User: The target is a thioredoxin family protein from an unclassified Flagellimonas, and the starting design is a 69-residue minibinder.

Target: MKSSFFTLLFISISFSYSQEFNKEITTEKGKKFLVGKINLEGLDSQPYQAWFNQGYDSYTVDKDLVNMFKKPLAKHEIKLFLGTWCGDSKREVPRIIKILKTAKFPMEKLEIVALDRRKEHYKKSPTGEEKGLGIIKVPTMIFFKGGKEVNRIVESPIESLEEDMVQIVKKKPYVPNYATLSTSN

Starting design: QNYFMSDDNVNQQAEDFMRDFKKREPDLKELLDRNPELQEQIKEAYRRARKAGATRKQFREALLRALRQ

Here is the predicted structure of the unmutated complex.
């Protein structure tokens, strides 16, 4: 009887971990944030939906710029690192998602990773998606093609999200924020 | 620039510019926070420059030169 219970619990735990999205941490003071892989359902849930939906609804996408890059963009994979506790992420992430939706980007090619705010895990994911990618600020949006990094937008755009994406996707010269400081840290 | 930039887009970009400029220039942030009319003049100049084809980077560099003289 107890052996069968532990076997069922082990199987359930294994399946949960293999499919878990939107893991939430609550601090001792009741602050909540996401860590690891997340999806748009997680961002559209309490307590994140307020800033996500407000940012999404209020942003006016530059459709002419999107039309310039949407076709070649579809050949890329995107990794988006964010902190649900970070003001820069709260501003940029809803805008990024709206732009990708407007471009009809194949959303299965988008990986969204939430990073920890706690001192011992600062800007890390429990499953390590950030390792080797040099994530120094959030948000960081990395564009890949053929498994190789093409470029990235770090923290905020240089010009605007759409203008920066035109440069990156069309392989024009583009220098992300903090590029001159990255080697020392 | 030949492509159309709507008033909503450029107004949004002007607000984003001012916020980002103050974040990157903390000594100038204090000056700007004390002078809201100056902030509005800078945002209007930004809107005109962007509609005329100037990049955000070009405007930022010119603004820094003007404010640090």
């Amino acid at each position: 009887m107890k052996s069968s219970f532990f076997t069922l619990l082990f199987i359930s735990i294994s399946f949960s971990y293999s499919q878990e999205f939107n893991k939430e941490i609550t601090t001792e003071k009741g602050k909540k944030f996401l860590v690891g892989k997340i999806n748009l359902e997680g961002l559209d849930s309490q307590p994140y939906q307020a800033w996500f939906n407000q940012g999404y609804d209020s942003y006016t996408v530059d459709k002419d710029l999107v039309n310039m890059f949407k076709k070649p963009l579809a050949k890329h994979e995107i990794k988006l690192f964010l902190g649900t506790w970070c003001g820069d992420s709260k501003r940029e992430v809803p805008r990024i998602i709206k732009i990708l939706k407007t471009a009809k980007f194949p959303m299965e090619k988008l990986e969204i990773v939430a990073l920890d705010r706690r001192k011992e895990h600062y800007k890390k994911s429990p499953t390590g998606e950030e390792k080797g990618l040099g994530i120094i600020k959030v948000p960081t949006m990395i564009f890949f093609k053929g498994g190789k990094e093409v470029n990235r937008i770090v923290e905020s755009p240089i010009e605007s999200l759409e203008e920066d994406m035109v440069q990156i996707v069309k392989k024009k010269p583009y220098v992300p924020n903090y590029a001159t400081l990255s080697t020392s840290n | 620039q030949n492509y159309f930039m709507s008033d909503d887009n450029v107004n949004q970009q002007a607000e984003d510019f001012m916020r980002d400029f103050k974040k990157r220039e903390p000594d100038l942030k204090e000056l700007l926070d004390r002078n809201p009319e100056l902030q509005e003049q800078i945002k209007e100049a930004y809107r005109r420059a962007r509609k005329a084809g100037a990049t955000r980077k070009q405007f930022r560099e010119a603004l820094l030169r003007a404010l640090r003289q």

How does the binder sit on the target?

Advisor: Every structure and binding effect here is computed, and none is measured. Along the binder's first helix, Asp8 rests against target Thr60 and Gln12 against target Tyr59. Binder Asp16 forms a salt bridge with target Arg95, and binder Lys23 with target Asp88 and Glu155. Binder Arg19 lies near the target's like-charged Arg91 and Arg95.

From helix 3, binder Arg50 pairs with target Glu159 and Glu163. In helix 4, the backbones of binder Arg56 and Lys57 hydrogen-bond to that same Glu159. Tyr3, in a binder loop, leans on target Leu65.

User: Taking the best design so far as the parent each time, what does A45E do to the binder?

Advisor: A45E is expected to reduce affinity. Ala45, in helix 3, has no lasting contact with the target, and the variant cannot be placed reliably. The contacts do not explain the loss.

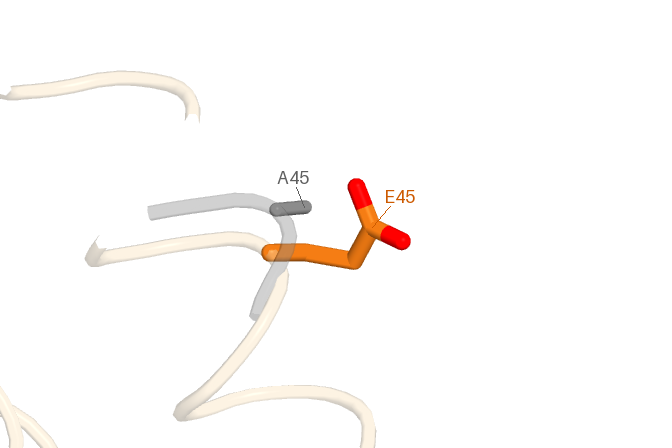
Close-up of A45E, with the old side chain gray and the new one orange; target residues, blue in other close-ups, are too distant to appear. In every panel, a dashed line is a polar contact in that particular model; the text counts only contacts that most of the models share.

User: What about N9D?

Advisor: With N9D, the binder is far less likely to bind, by the model. Asn9 in helix 1 only grazes target Thr60, Val61 and Asp62, and the variant has no dependable pose. Aspartate keeps the shape but adds a negative charge, which Asp62 may repel.

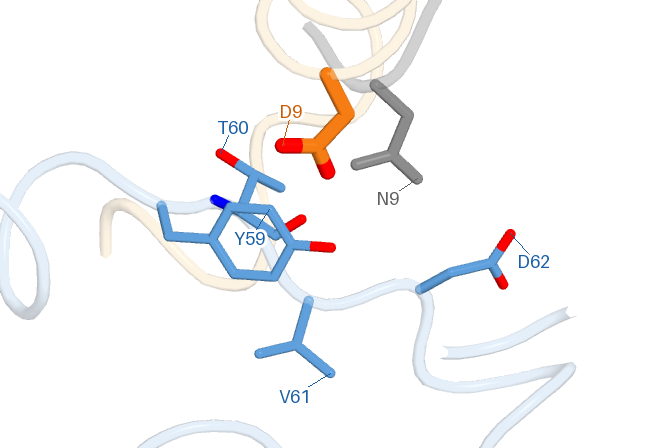
N9D overlaid on the parent's pose, beside target Tyr59, Thr60, Val61 and Asp62.

User: How does R56W fare?

Advisor: It comes out far behind in the prediction. Binder Arg56 lies against target Glu159 and hydrogen-bonds with it, whereas the tryptophan variant finds no clear placement. A bulky, rigid, neutral ring probably fits this acidic loop poorly.

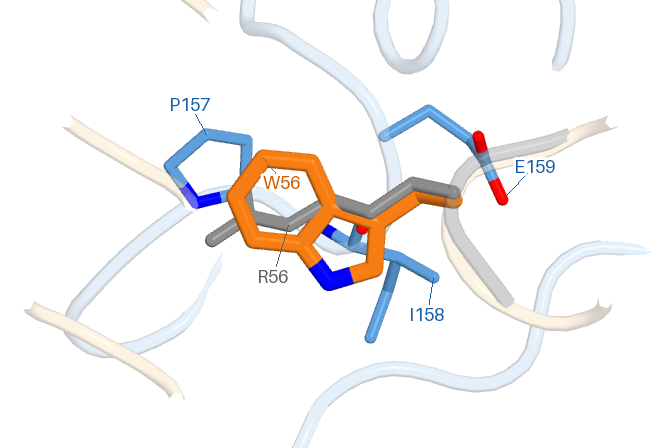
R56W overlaid on the parent's pose, with target Pro157, Ile158 and Glu159.

User: And Y3F?

Advisor: Predicted affinity is about unchanged, so the parent stays. Binder Tyr3 touches target Leu65, while phenylalanine, lacking the hydroxyl, keeps no persistent contact. That contact seems to contribute little in this parent.

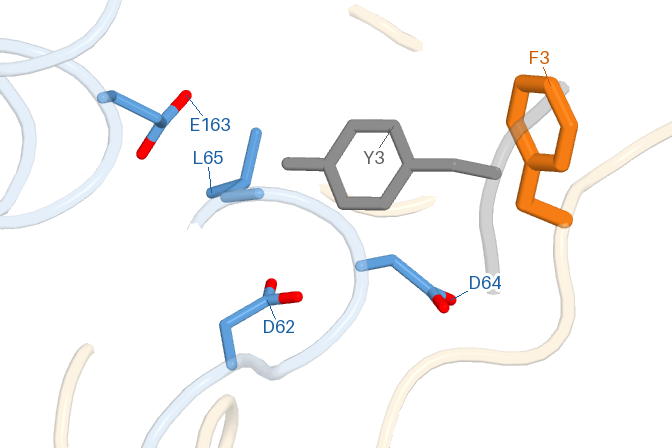
Y3F near target Asp62, Asp64, Leu65 and Glu163.

User: What happens with K23H?

Advisor: The modelled interface deteriorates sharply. Binder Lys23 bridges target Asp88 and Glu155, and with histidine the binder's position becomes uncertain. Histidine is shorter and mostly uncharged at neutral pH, so it probably cannot hold both carboxylates.

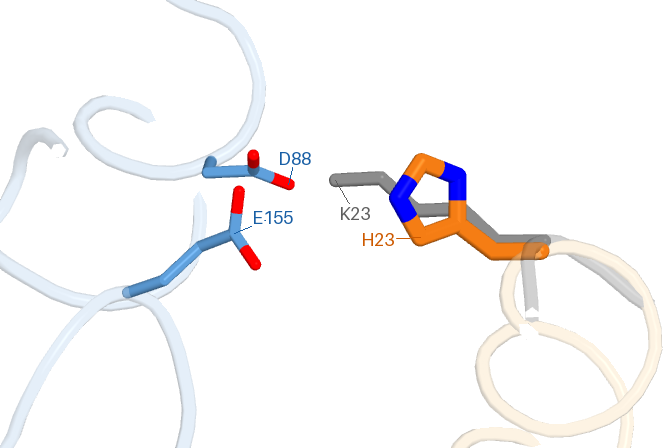
K23H superimposed on the parent's pose, with target Asp88 and Glu155.

User: What does E61Q do?

Advisor: E61Q is expected to enhance affinity greatly, and this variant becomes the parent. Neither glutamate nor glutamine at this helix 4 position keeps in contact with the target, so no direct interaction explains the gain. Removing a negative charge might ease the approach to a largely acidic site.

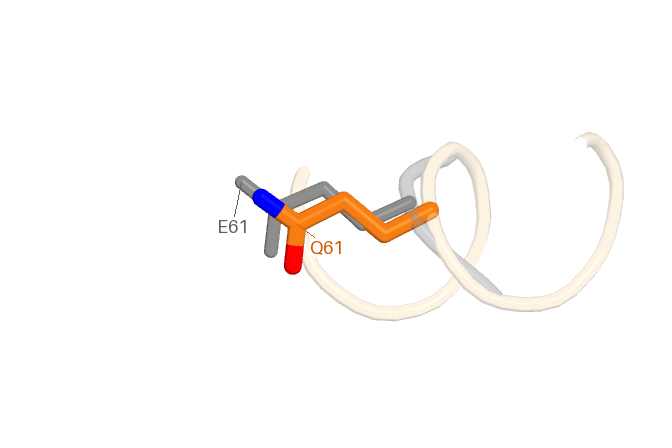
E61Q, with no target residue near enough to draw.

User: How does R56K compare with that parent?

Advisor: R56K comes out behind in the prediction. Like arginine, the binder's lysine rests on target Glu159 and bonds to it through its own backbone. It also adds hydrogen bonds to the backbones of target Pro157 and Ile158, so the contacts offer no clear reason for the loss. Arginine's broad, flat tip may simply suit this loop better.

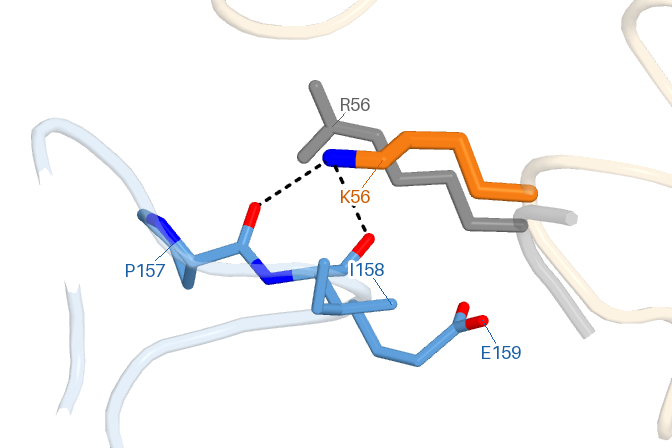
R56K beside target Pro157, Ile158 and Glu159.

User: What about T55H?

Advisor: By the model, this variant is much less likely to bind. Thr55, in the binder loop before helix 4, just brushes target Glu159, and histidine leaves no trustworthy pose. Threonine often caps the start of a helix, so replacing it may disturb the neighbouring backbone that holds Glu159.

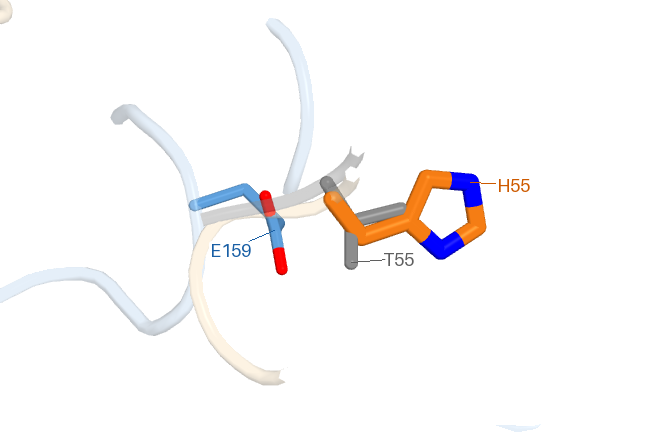
T55H overlaid on the parent's pose, near target Glu159.

User: And R50N?

Advisor: A large drop in affinity is expected. Binder Arg50 forms salt bridges with target Glu159 and Glu163, while the variant has no well-defined placement. Short, neutral asparagine presumably lacks both the reach and the charge for this pair.

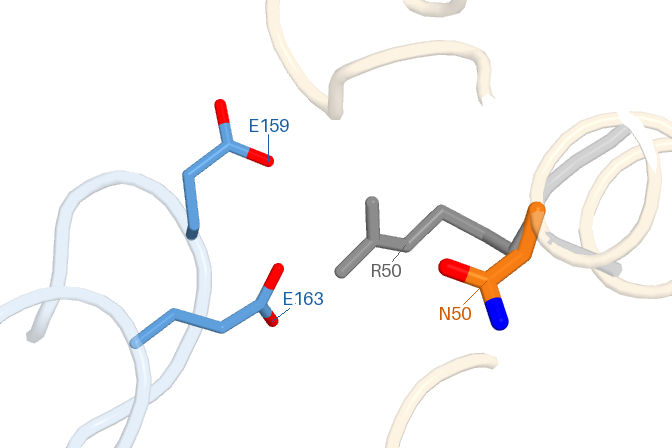
R50N superimposed on the parent's pose, with target Glu159 and Glu163.

User: How does Q12N turn out?

Advisor: The modelled interface deteriorates greatly. Binder Gln12 lies against target Tyr59, but asparagine only skims Ser58, Tyr59 and Thr60. Both carry an amide, which suggests that one methylene less leaves the side chain too short to pack well.

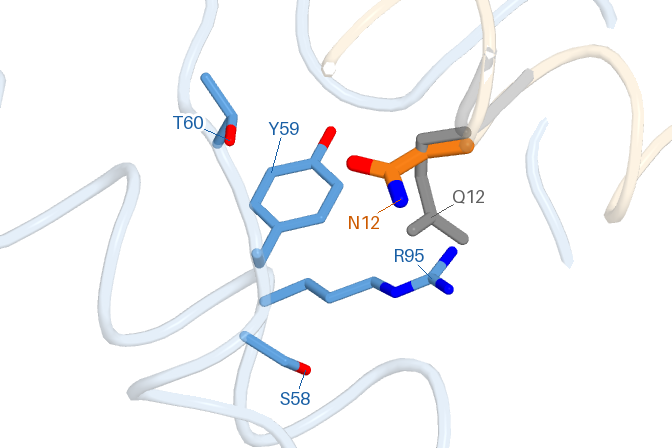
Q12N with target Ser58, Tyr59, Thr60 and Arg95.

User: What is the effect of N9E?

Advisor: N9E falls far behind in the prediction. In the current parent, binder Asn9 hydrogen-bonds to the backbone of target Thr60 and sits against Asp62. With glutamate, no reliable pose emerges. Like aspartate, it removes a hydrogen-bond donor and brings negative charge near Asp62, which could explain both losses.

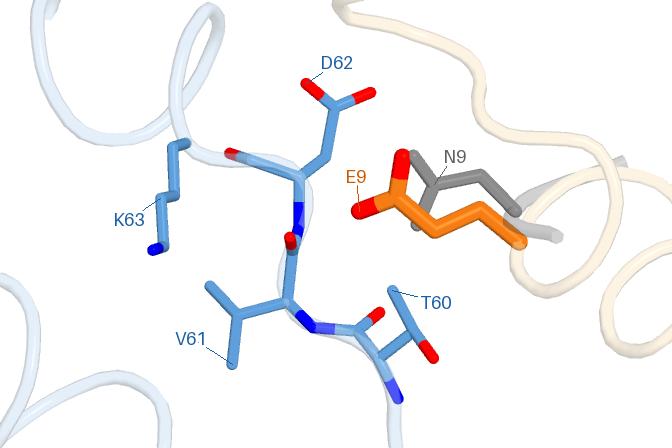
N9E overlaid on the parent's pose, beside target Thr60, Val61, Asp62 and Lys63.

User: And K23Q?

Advisor: K23Q is expected to reduce affinity severely. The parent's lysine pairs with target Asp88 and Glu155, whereas this variant cannot be positioned with confidence. Glutamine can hydrogen-bond but cannot form salt bridges, so, as with histidine, lost charge is a likely cause.

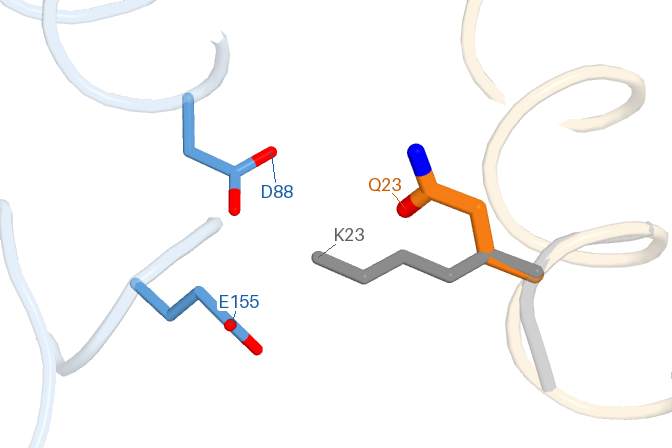
K23Q laid over the parent's pose, with target Asp88 and Glu155.

User: How does R50H do?

Advisor: Binding becomes far less likely, by the model. Where binder Arg50 engages target Glu159 and Glu163, histidine yields no convincing arrangement. Together with the asparagine result, this suggests that the acidic pair needs a long, positively charged partner.

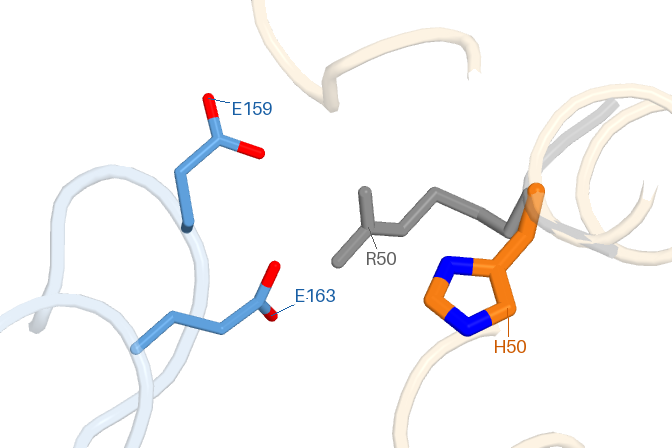
R50H laid over the parent's pose, with target Glu159 and Glu163.

User: What happens with Q12V?

Advisor: The prediction puts Q12V far behind the parent. Binder Gln12 reaches target Tyr59, but the valine variant has no settled pose. Valine, like asparagine, may be too short, and its branching close to the backbone is also less favorable in a helix.

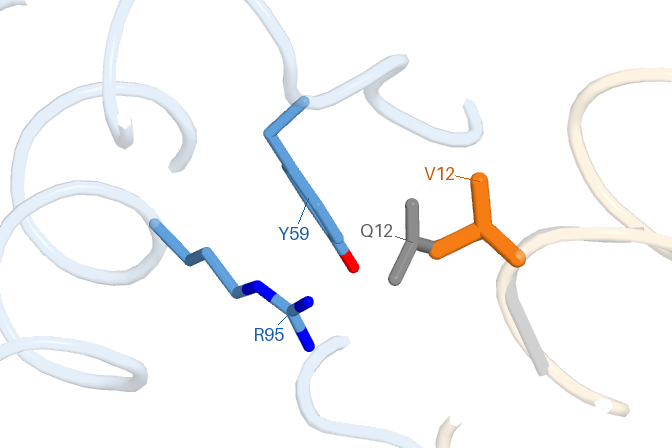
Q12V superimposed on the parent's pose, with target Tyr59 and Arg95.

User: What about Q13N?

Advisor: The modelled interface improves greatly, and Q13N joins E61Q in the parent. Gln13, in the binder's first helix, only grazes target Ser160 and Glu163, while asparagine hydrogen-bonds to the backbone of target Glu159. The shorter side chain seems to put its amide at a suitable distance, with less flexibility to lose on binding.

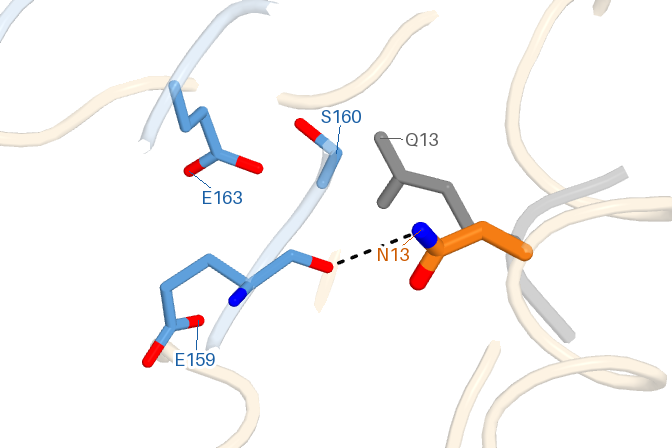
Q13N beside target Glu159, Ser160 and Glu163.

User: How does K23R compare with that parent?

Advisor: K23R is expected to reduce affinity, so lysine stays. Both side chains form salt bridges with target Asp88 and Glu155, but arginine also comes close to target Arg91. Repulsion between those positive charges may account for the loss.

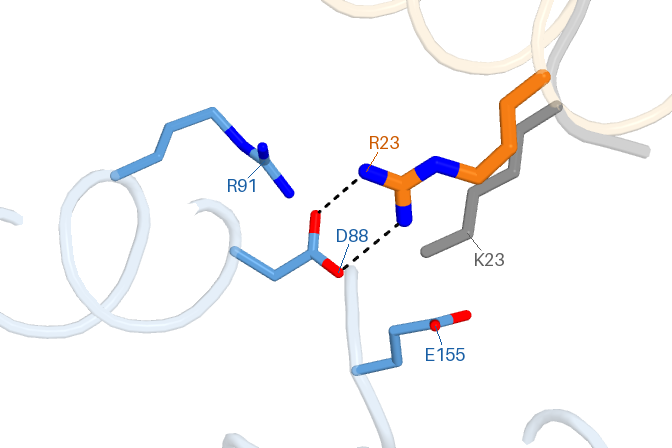
K23R with target Asp88, Arg91 and Glu155.

User: Which design is best overall?

Advisor: The E61Q/Q13N variant, which comes out far ahead of the start in the prediction and has a confidently modelled interface.

Final design: QNYFMSDDNVNQNAEDFMRDFKKREPDLKELLDRNPELQEQIKEAYRRARKAGATRKQFRQALLRALRQ

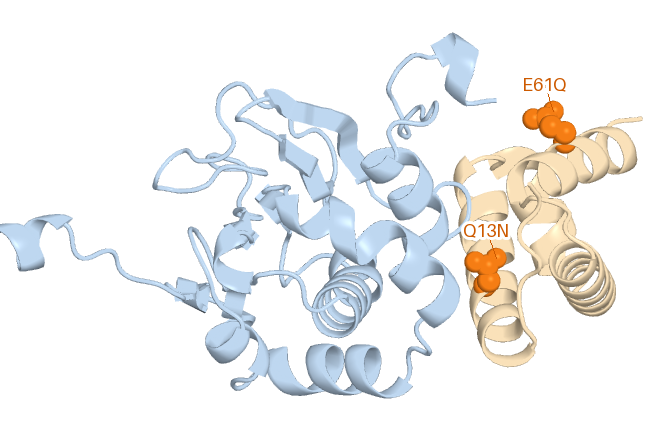
The whole final complex, with the target pale blue, the binder pale orange and the side chains changed by E61Q/Q13N as orange spheres.

User: What does this target want from a binder?

Advisor: The predictions favor long, positive side chains matched to each acidic patch: binder Lys23 for target Asp88 and Glu155, binder Arg50 for target Glu159 and Glu163, and binder Arg56 against target Glu159. Lysine and arginine are not interchangeable at binder positions 23 and 56. Target Glu159 appears to be the hub, also bonding with binder Asn13 and the backbones of binder Arg56 and Lys57.

Along helix 1, they favor neutral amides of particular lengths: asparagine at 9 and 13 to bond with the target's backbone, and glutamine at 12, although its packing on target Tyr59 is not among the final design's main contacts. Threonine is preferred to histidine at binder position 55, and glutamine to glutamate at 61, away from direct contact.

The final model also links binder Asp16 to target Arg95, binder Arg24 to target Asn177 and binder Tyr3 to target Asp62, though no variant establishes what those bonds contribute.

The predictions argue against acidic residues at binder positions 9 and 45, shorter side chains at 12, loss of positive charge at 23 or 50, and a bulky aromatic ring at 56.